# Residue swaps in a minibinder against a photolyase/cryptochrome domain protein

The target was a photolyase/cryptochrome alpha/beta domain-containing protein from Chloroflexineae.

Target sequence: MSGGIVWLHGDSLSPTDPALVANPTAPAVFVFDEPFLATAQLSFKRLFFLYECALEAIAGRVGSIRRGVVVDEVRAFAAEHQALTVHVTASVAPRFREYVAALRAGGLQVMIYEPPAFVMWRGEPPRRFSAFWRRVAAEALQAGNSAPSLPATEEE

Starting binder sequence: MKTKEELKKEFYEKLDFLTWAIDIVKKRLAKQGKADSEEGKKELKDFKEYYSRLIKRYKEVMK

The predicted pose of the binder on its target:
Amino acid sequence: MSGGIVWLHGDSLSPTDPALVANPTAPAVFVFDEPFLATAQLSFKRLFFLYECALEAIAGRVGSIRRGVVVDEVRAFAAEHQALTVHVTASVAPRFREYVAALRAGGLQVMIYEPPAFVMWRGEPPRRFSAFWRRVAAEALQAGNSAPSLPATEEE
Amino acid sequence: MKTKEELKKEFYEKLDFLTWAIDIVKKRLAKQGKADSEEGKKELKDFKEYYSRLIKRYKEVMK
């Protein structure tokens, strides 16, 4: 099958991602960008939240969550599935444009989808993040003995 | 319905991710000179809590 793969990233990481919805049978990959994360100020809780979002986004399809150099891992995943096309939802991050250019230079066709306007804003991740960790703290294993000090990452 | 073997694989993958994630955080804290800081202690506490939860769930599932 030569229908392509879906490349998921942190700026559009949900089951409703346009590239996922448009390609319901395509394998999907999410890559933790190790070179970027080496200097990023992401907390342990934020990294784990992203992991759970990625699991949710790939649920019910062939998918992989990887760690490494984004371009290399996306290219490898495409090769594993004999795919020549990468479907991806646009991001405003400068890294995104660089990664798309590198994938195209390597011979892959990159089809870029437009996110809904509300998905392009960063306001949603903070609310989903807080709600996620409140739910985690309230779970049965945590309800009786959790020390629910959320990270002091809340903006004033 | 998942088999026990599928559940075991999922738990090991999640444990591997947790180990990788805290390593990323520890390396960042070390570069910043914050390995022994209150921030560093908080990150380790969060990790230990979720690692323990995962181990506990694994034992329950594999009964």

All structures and effects described here were computed, and none was confirmed by experiment.

(1) Swapping binder Ala21 to Tyr and Arg53 to Ser decreased predicted affinity relative to the starting design. Ala21, in the first helix, had rested against target Phe44 and Leu47. Tyrosine kept Leu47 but exchanged Phe44 for Leu37, while Ser53 lost a marginal contact with target Val136. The binder shifted and lost hydrogen bonds to target Gln41 and Leu42, suggesting that the ring was too bulky. The starting sequence remained the working design.

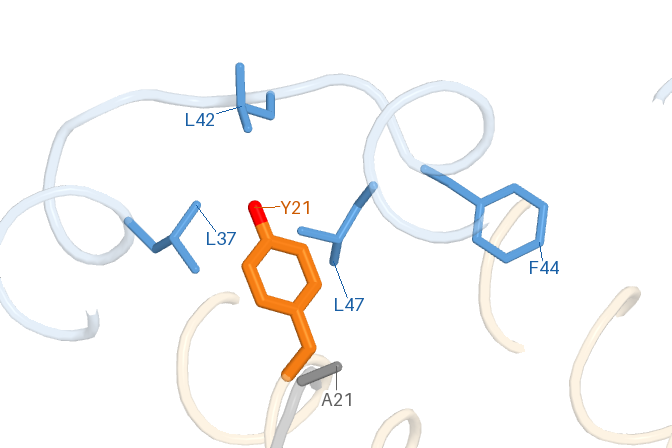
Binder Ala21 to Tyr, with the old side chain in gray, the new one in orange and target Leu37, Leu42, Phe44 and Leu47 in blue. The close-ups each come from a single predicted structure, whose polar contacts are dashed; the description keeps to bonds found in a majority of the models.

(2) The mutant carrying Phe17 to Leu and Arg57 to Glu came out far behind in the prediction and was dropped. In the first helix, Phe17 had contacted target Phe32, Leu47, Phe48 and Tyr51; leucine lost Leu47 and added Arg67. Position 57 had no stable partner in either form. The binder moved and its Ala21 also left target Leu47, so poorer hydrophobic seating may have contributed.

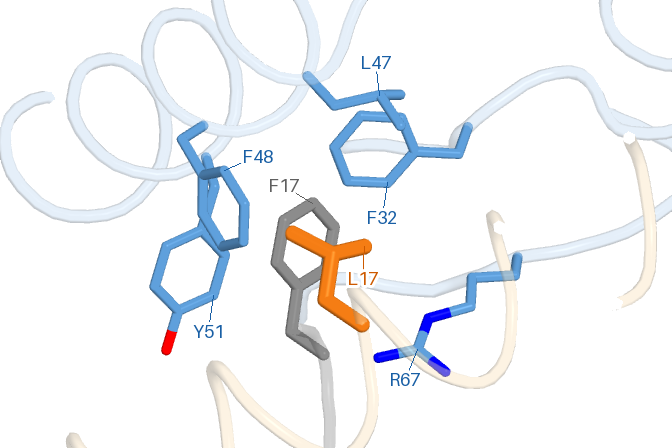
Binder Phe17 to Leu beside target Phe32, Leu47, Phe48, Tyr51 and Arg67.

(3) Predicted affinity increased with Phe17 to Ile and Asp23 to Asn, and both swaps entered the working design. Ile17 lay against target Tyr51 and Arg67, covering less of the hydrophobic patch than phenylalanine had. Position 23 made no lasting contact before or after. Binder Arg28 gained a hydrogen bond to the backbone of target Ala40, hinting at a better-seated first helix, although the contacts did not fully explain the gain.

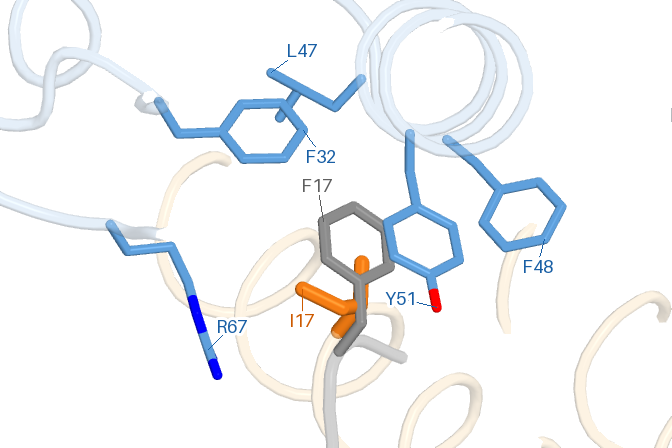
Binder Phe17 to Ile beside target Phe32, Leu47, Phe48, Tyr51 and Arg67.

(4) Together, Phe47 to Tyr and Tyr50 to Ala were expected to reduce affinity sharply, and neither was kept. From the second helix, Phe47 had met target Phe44, and Tyr50 had met target Phe48 and Trp133. The mutant could not be placed reliably on the target. Adding a hydroxyl to one ring while removing the other may have unsettled this aromatic cluster, but neither swap could be blamed alone.

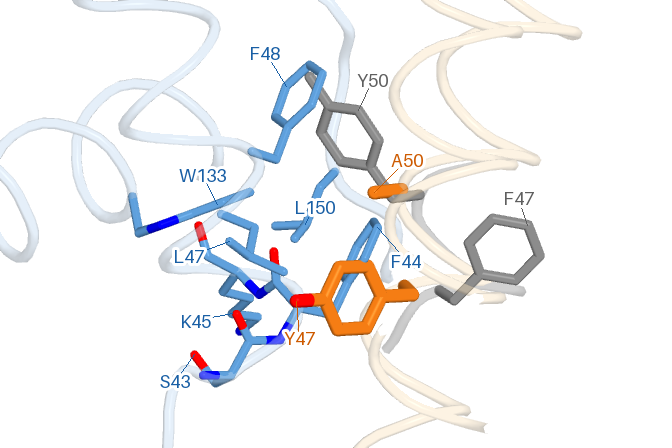
Binder Phe47 to Tyr and Tyr50 to Ala, laid onto the earlier pose, near target Phe44, Phe48 and Trp133.

(5) The pairing of Glu13 to Ile with Phe47 to Leu underperformed badly in silico and was discarded. Glu13 had only grazed target Tyr51, whereas Phe47 had leaned on target Phe44. No dependable bound arrangement emerged, so loss of the contact between aromatic rings was only a plausible cause.

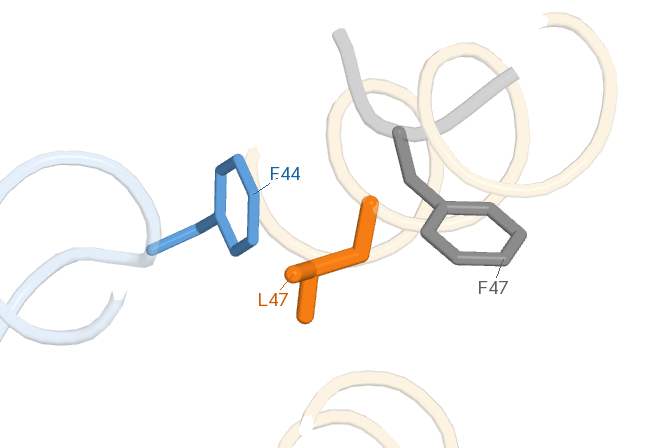
Binder Phe47 to Leu next to target Phe44.

(6) Swapping Arg28 to Val and Glu43 to Ile was expected to hurt greatly, leaving the working design unchanged. Arg28 had hydrogen-bonded to the target backbone at Ala40 and Leu42, and Glu43, in the second helix, to the backbone of target Phe44. Valine and isoleucine side chains cannot form such bonds, which may explain why the mutant found no convincing position.

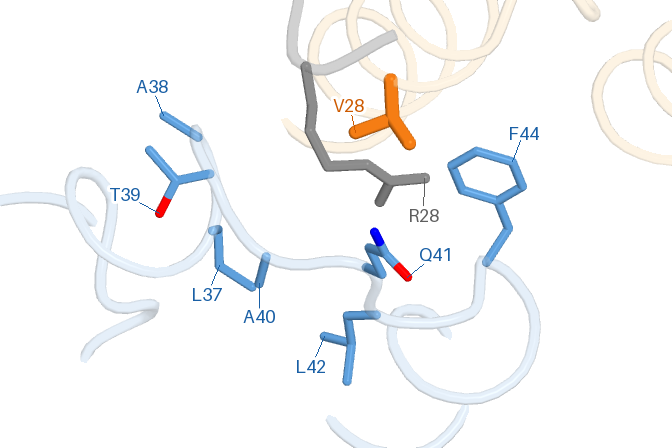
Binder Arg28 to Val near target Ala40, Gln41, Leu42 and Phe44.

(7) With Phe47 to Ala and Glu49 to Ser, predicted affinity decreased steeply, and the mutant was set aside. Ala47 still touched target Phe44, and position 49 remained without a steady partner. The binder shifted, its Tyr50 leaving target Trp133 and meeting Phe44. A methyl group probably could not fill the space vacated by the ring.

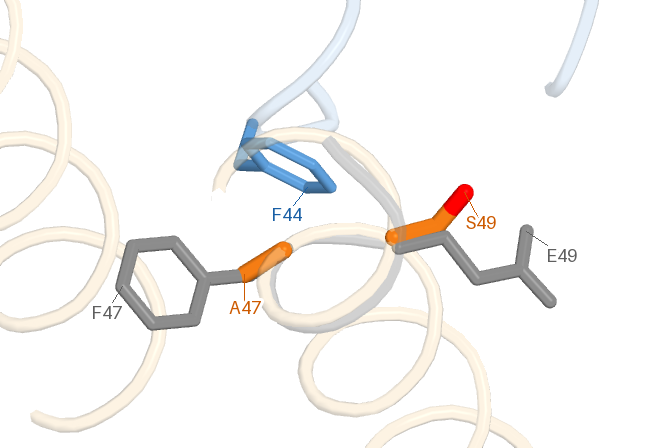
Binder Phe47 to Ala and Glu49 to Ser with target Phe44, the old binder laid onto the new pose.

(8) The mutant with Ala21 to Val and Tyr50 to Phe came out about level in the prediction and was not adopted. Valine preserved the contacts with target Phe44 and Leu47. Phe50 kept target Phe48 and Trp133 and added Phe44 and Val136. As the binder moved, however, its Trp20 lost target Leu37 and its Ile24 lost target Leu47, possibly cancelling the extra packing.

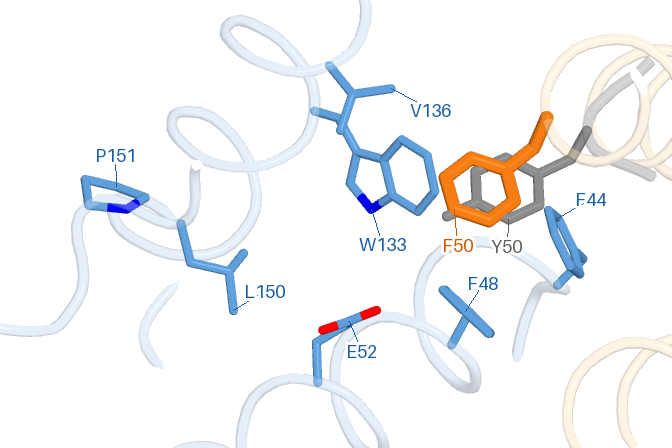
Binder Tyr50 to Phe among target Phe44, Phe48, Trp133 and Val136.

(9) Combining Glu13 to Lys with Phe47 to Asn was expected to reduce affinity severely, so the working design stood. Position 13 still only brushed target Tyr51. Asn47 stayed against target Phe44, but a small polar amide was probably a poor partner for that ring. The binder also shifted, separating its Lys14 from target Tyr51 and its Ile22 from target Phe44.

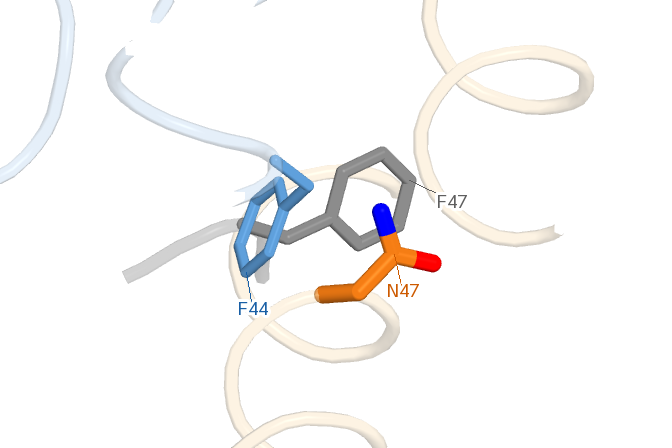
Binder Phe47 to Asn next to target Phe44.

(10) The mutant bearing Tyr50 to Ala and Arg53 to Gln outperformed the working design in silico and replaced it. Ala50 contacted target Phe44 and Trp133, where tyrosine had met Phe48 and Trp133. Position 53 moved from target Ala140 to Val136 and Glu139, and binder Asp46 gained a salt bridge with target Lys45. The smaller side chains may have let the second helix settle differently. Since Ala50 had also appeared in mutant 4, its effect seemed to depend on the accompanying swap.

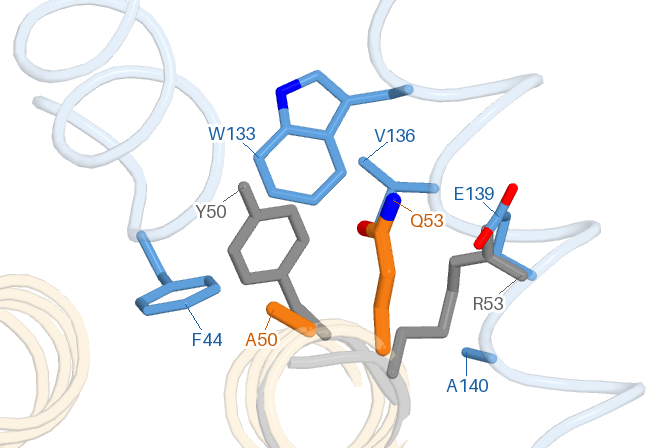
Binder Tyr50 to Ala and Arg53 to Gln near target Phe44, Trp133, Val136 and Glu139, the old binder laid onto the new pose.

(11) A large decrease in predicted affinity followed Glu13 to Asp and Phe47 to Trp, and both were dropped. Position 13 remained at the fringe of target Tyr51. Trp47 reached beyond target Phe44 to Ser43 and Leu47, but the binder moved, with Ala21 and Ile22 both losing target Phe44. The larger ring apparently crowded the first helix away from that residue.

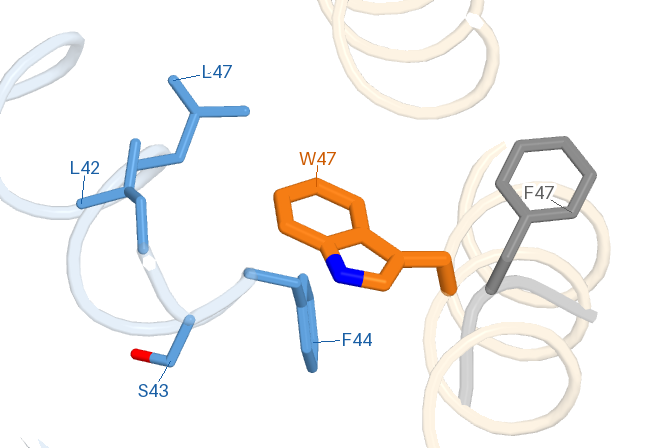
Binder Phe47 to Trp near target Leu42, Ser43, Phe44 and Leu47, the old binder laid onto the new pose.

(12) Swapping Phe47 to Tyr and Ile55 to Met left predicted affinity essentially unchanged, and the working design was retained. Tyr47 kept target Phe44, while Met55 added target Leu150 to an existing contact with Pro148. Binder Ala50 traded target Trp133 for Phe48. In contrast to mutant 4, this background tolerated Tyr47 alongside Ala50, perhaps because it also carried Gln53 and Met55.

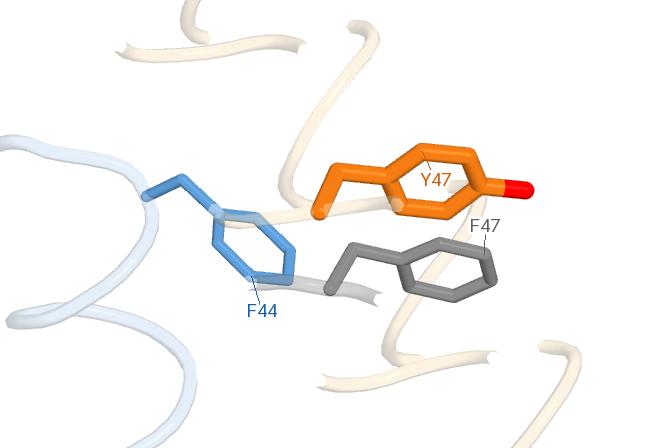
Binder Phe47 to Tyr next to target Phe44.

(13) The Lys14 to Leu and Leu18 to Tyr mutant fell far behind in the prediction and was discarded. In the first helix, Lys14 had lain along target Tyr51 and formed a salt bridge with Glu52, while Leu18 had nestled against target Phe44 and Phe48. No trustworthy complex was obtained. Either the lost charge pair or crowding by tyrosine could have been responsible.

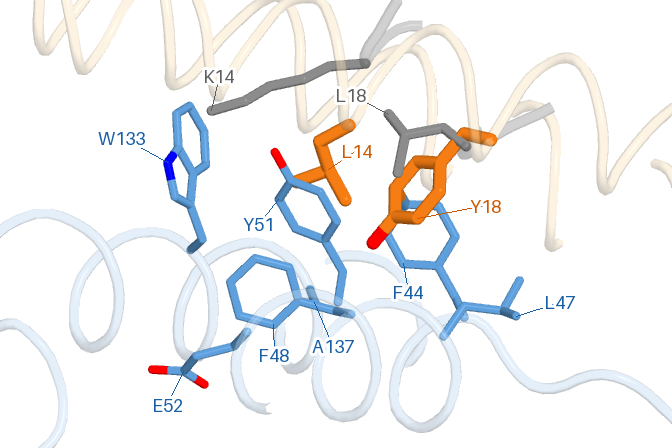
Binder Lys14 to Leu and Leu18 to Tyr beside target Phe44, Phe48, Tyr51 and Glu52.

(14) Phe47 to Met, together with Lys48 to Thr, was expected to hurt and was not carried forward. Met47 kept target Phe44 and reached Leu150, which the shorter Thr48 now hardly touched. Binder Arg28 lost hydrogen bonds to target Ala40 and Gln41, and binder Asp46 lost its salt bridge with target Lys45. Flexible methionine may have held this region less firmly than a ring.

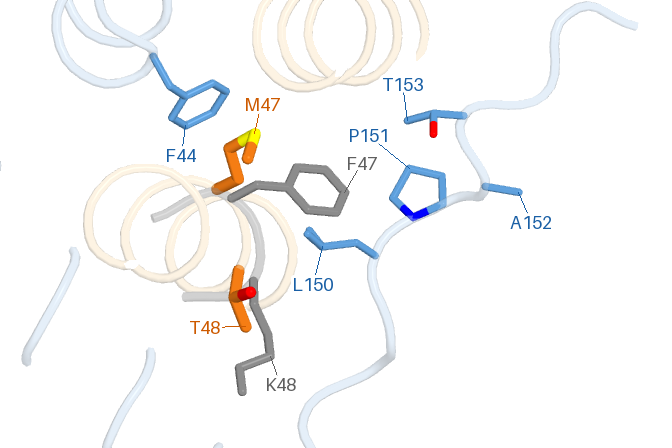
Binder Phe47 to Met and Lys48 to Thr near target Phe44, Leu150 and Pro151.

(15) Predicted affinity dropped sharply with Lys14 to Ile and Asp16 to Tyr, and neither swap was kept. They removed the charges that had paired with target Glu52 and Arg67, respectively, and the mutant's placement was uncertain. Like mutant 13, this suggested a role for the first helix's salt bridges, though Lys14 was never changed alone.

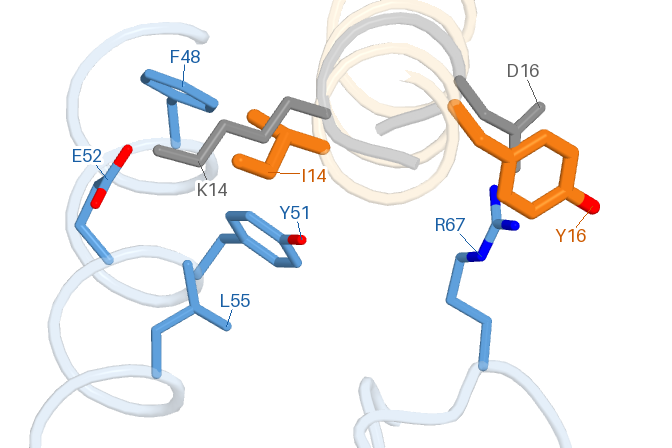
Binder Lys14 to Ile and Asp16 to Tyr, laid onto the earlier pose, near target Tyr51, Glu52 and Arg67.

(16) The mutant with Asp46 to Tyr and Ala50 to Leu underperformed in silico and was set aside. Tyr46 met target Phe44 instead of pairing with Lys45. Leu50 kept target Phe44 but exchanged Trp133 for Phe48, and in the shifted complex binder Gln53 lost target Glu139. Added hydrophobic bulk apparently did not compensate for the salt bridge and the earlier fit.

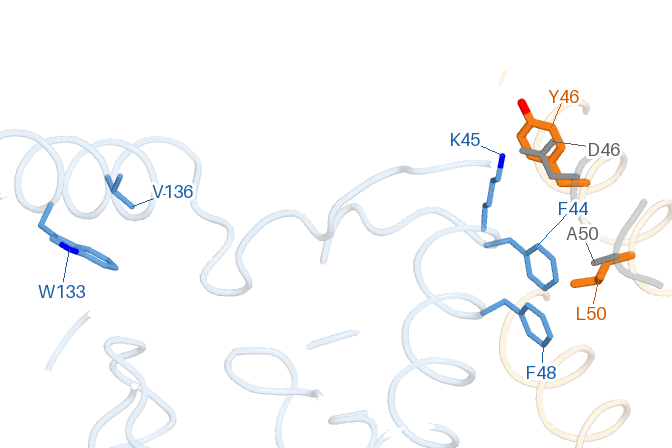
Binder Asp46 to Tyr and Ala50 to Leu among target Phe44, Lys45, Phe48 and Trp133.

(17) Swapping Glu13 to Lys and Asp46 to Glu was expected to reduce affinity greatly, so the working design stayed. Glu13 had been peripheral to target Tyr51, and Asp46 had paired with target Lys45. Glutamate preserves the charge but is longer, and Lys13 reverses a charge. Without a reliable model of the complex, the cause remained unresolved.

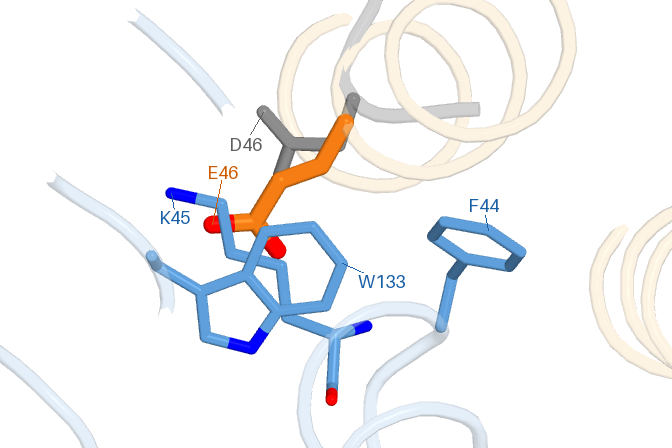
Binder Asp46 to Glu, laid onto the earlier pose, near target Phe44, Lys45 and Trp133.

(18) The Arg28 to Leu and Tyr51 to Met mutant roughly matched the working design in silico and did not replace it. Leu28 gave up hydrogen bonds to target Ala40, Gln41 and Leu42 and rested on Ala38 and Thr39 instead. Binder position 51 lost target Leu150, while binder Arg57 gained a salt bridge with target Glu139. The new contacts may have offset the losses, indicating that Arg28 was replaceable here.

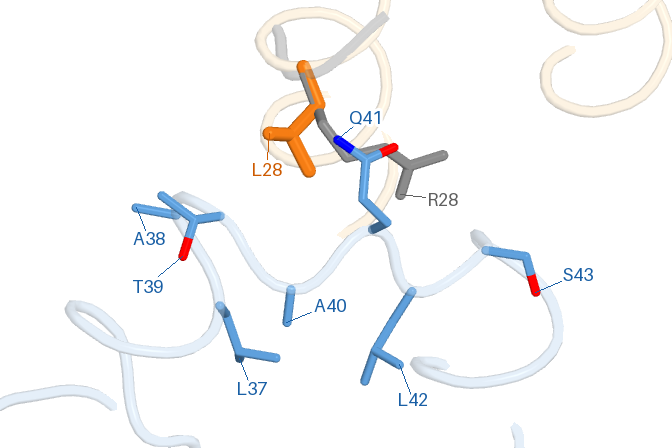
Binder Arg28 to Leu beside target Ala38, Thr39, Ala40, Gln41 and Leu42.

(19) With Leu18 to Met and Glu38 to Leu, the mutant came out ahead in the prediction and became the working design. Met18 contacted target Phe44 and Phe48, as leucine had, and position 38 in the second helix had no persistent target contact in either form. Methionine may have adapted better to the two rings, but the unchanged contacts did not explain the gain.

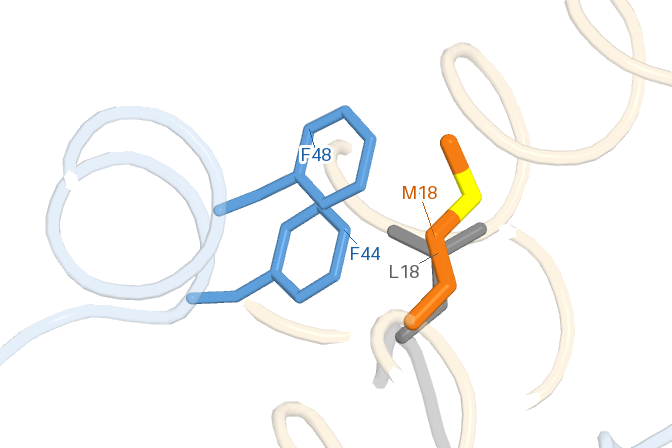
Binder Leu18 to Met beside target Phe44 and Phe48.

Mutant 19 was the best design overall and came out far ahead of the start in the prediction, with a confidently modelled interface. It carried Phe17 to Ile, Leu18 to Met, Asp23 to Asn, Glu38 to Leu, Tyr50 to Ala and Arg53 to Gln.

Final binder sequence: MKTKEELKKEFYEKLDIMTWAINIVKKRLAKQGKADSLEGKKELKDFKEAYSQLIKRYKEVMK

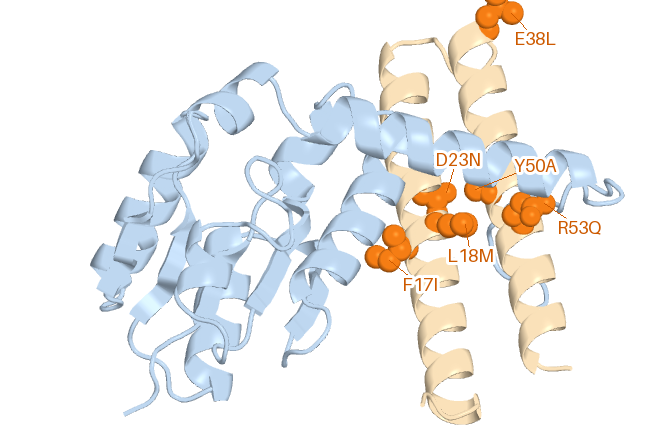
The final complex, with the target in pale blue, the binder in pale orange and side chains differing from the start as orange spheres.

The predictions favored a hydrophobic binder face fitted around target Phe44, Leu47, Phe48 and Tyr51. On the first helix, this meant isoleucine at 17, methionine at 18 and a small residue at 21, supported by Ile22, Ile24 and Val25. Binder Trp20, never varied, packed against target Phe32 and Leu37 and hydrogen-bonded to Glu34. On the second helix, they favored phenylalanine at 47, with tyrosine tolerated in one background, and Ala50 combined with Gln53.

Around this core, the favored design paired binder Lys14, Asp16, Asp46 and Arg57 with target Glu52, Arg67, Lys45 and Glu139, respectively. Binder Arg28 and Glu43 hydrogen-bonded to the target backbone, although leucine was tolerated at 28. The predictions disfavored mutants that removed the charges at binder positions 14, 16 or 46, made both 28 and 43 nonpolar, placed leucine at 17 or tyrosine at 18 or 21, or put tryptophan or a nonaromatic residue at 47. Because every mutant carried two swaps, these preferences for individual positions remained inferences.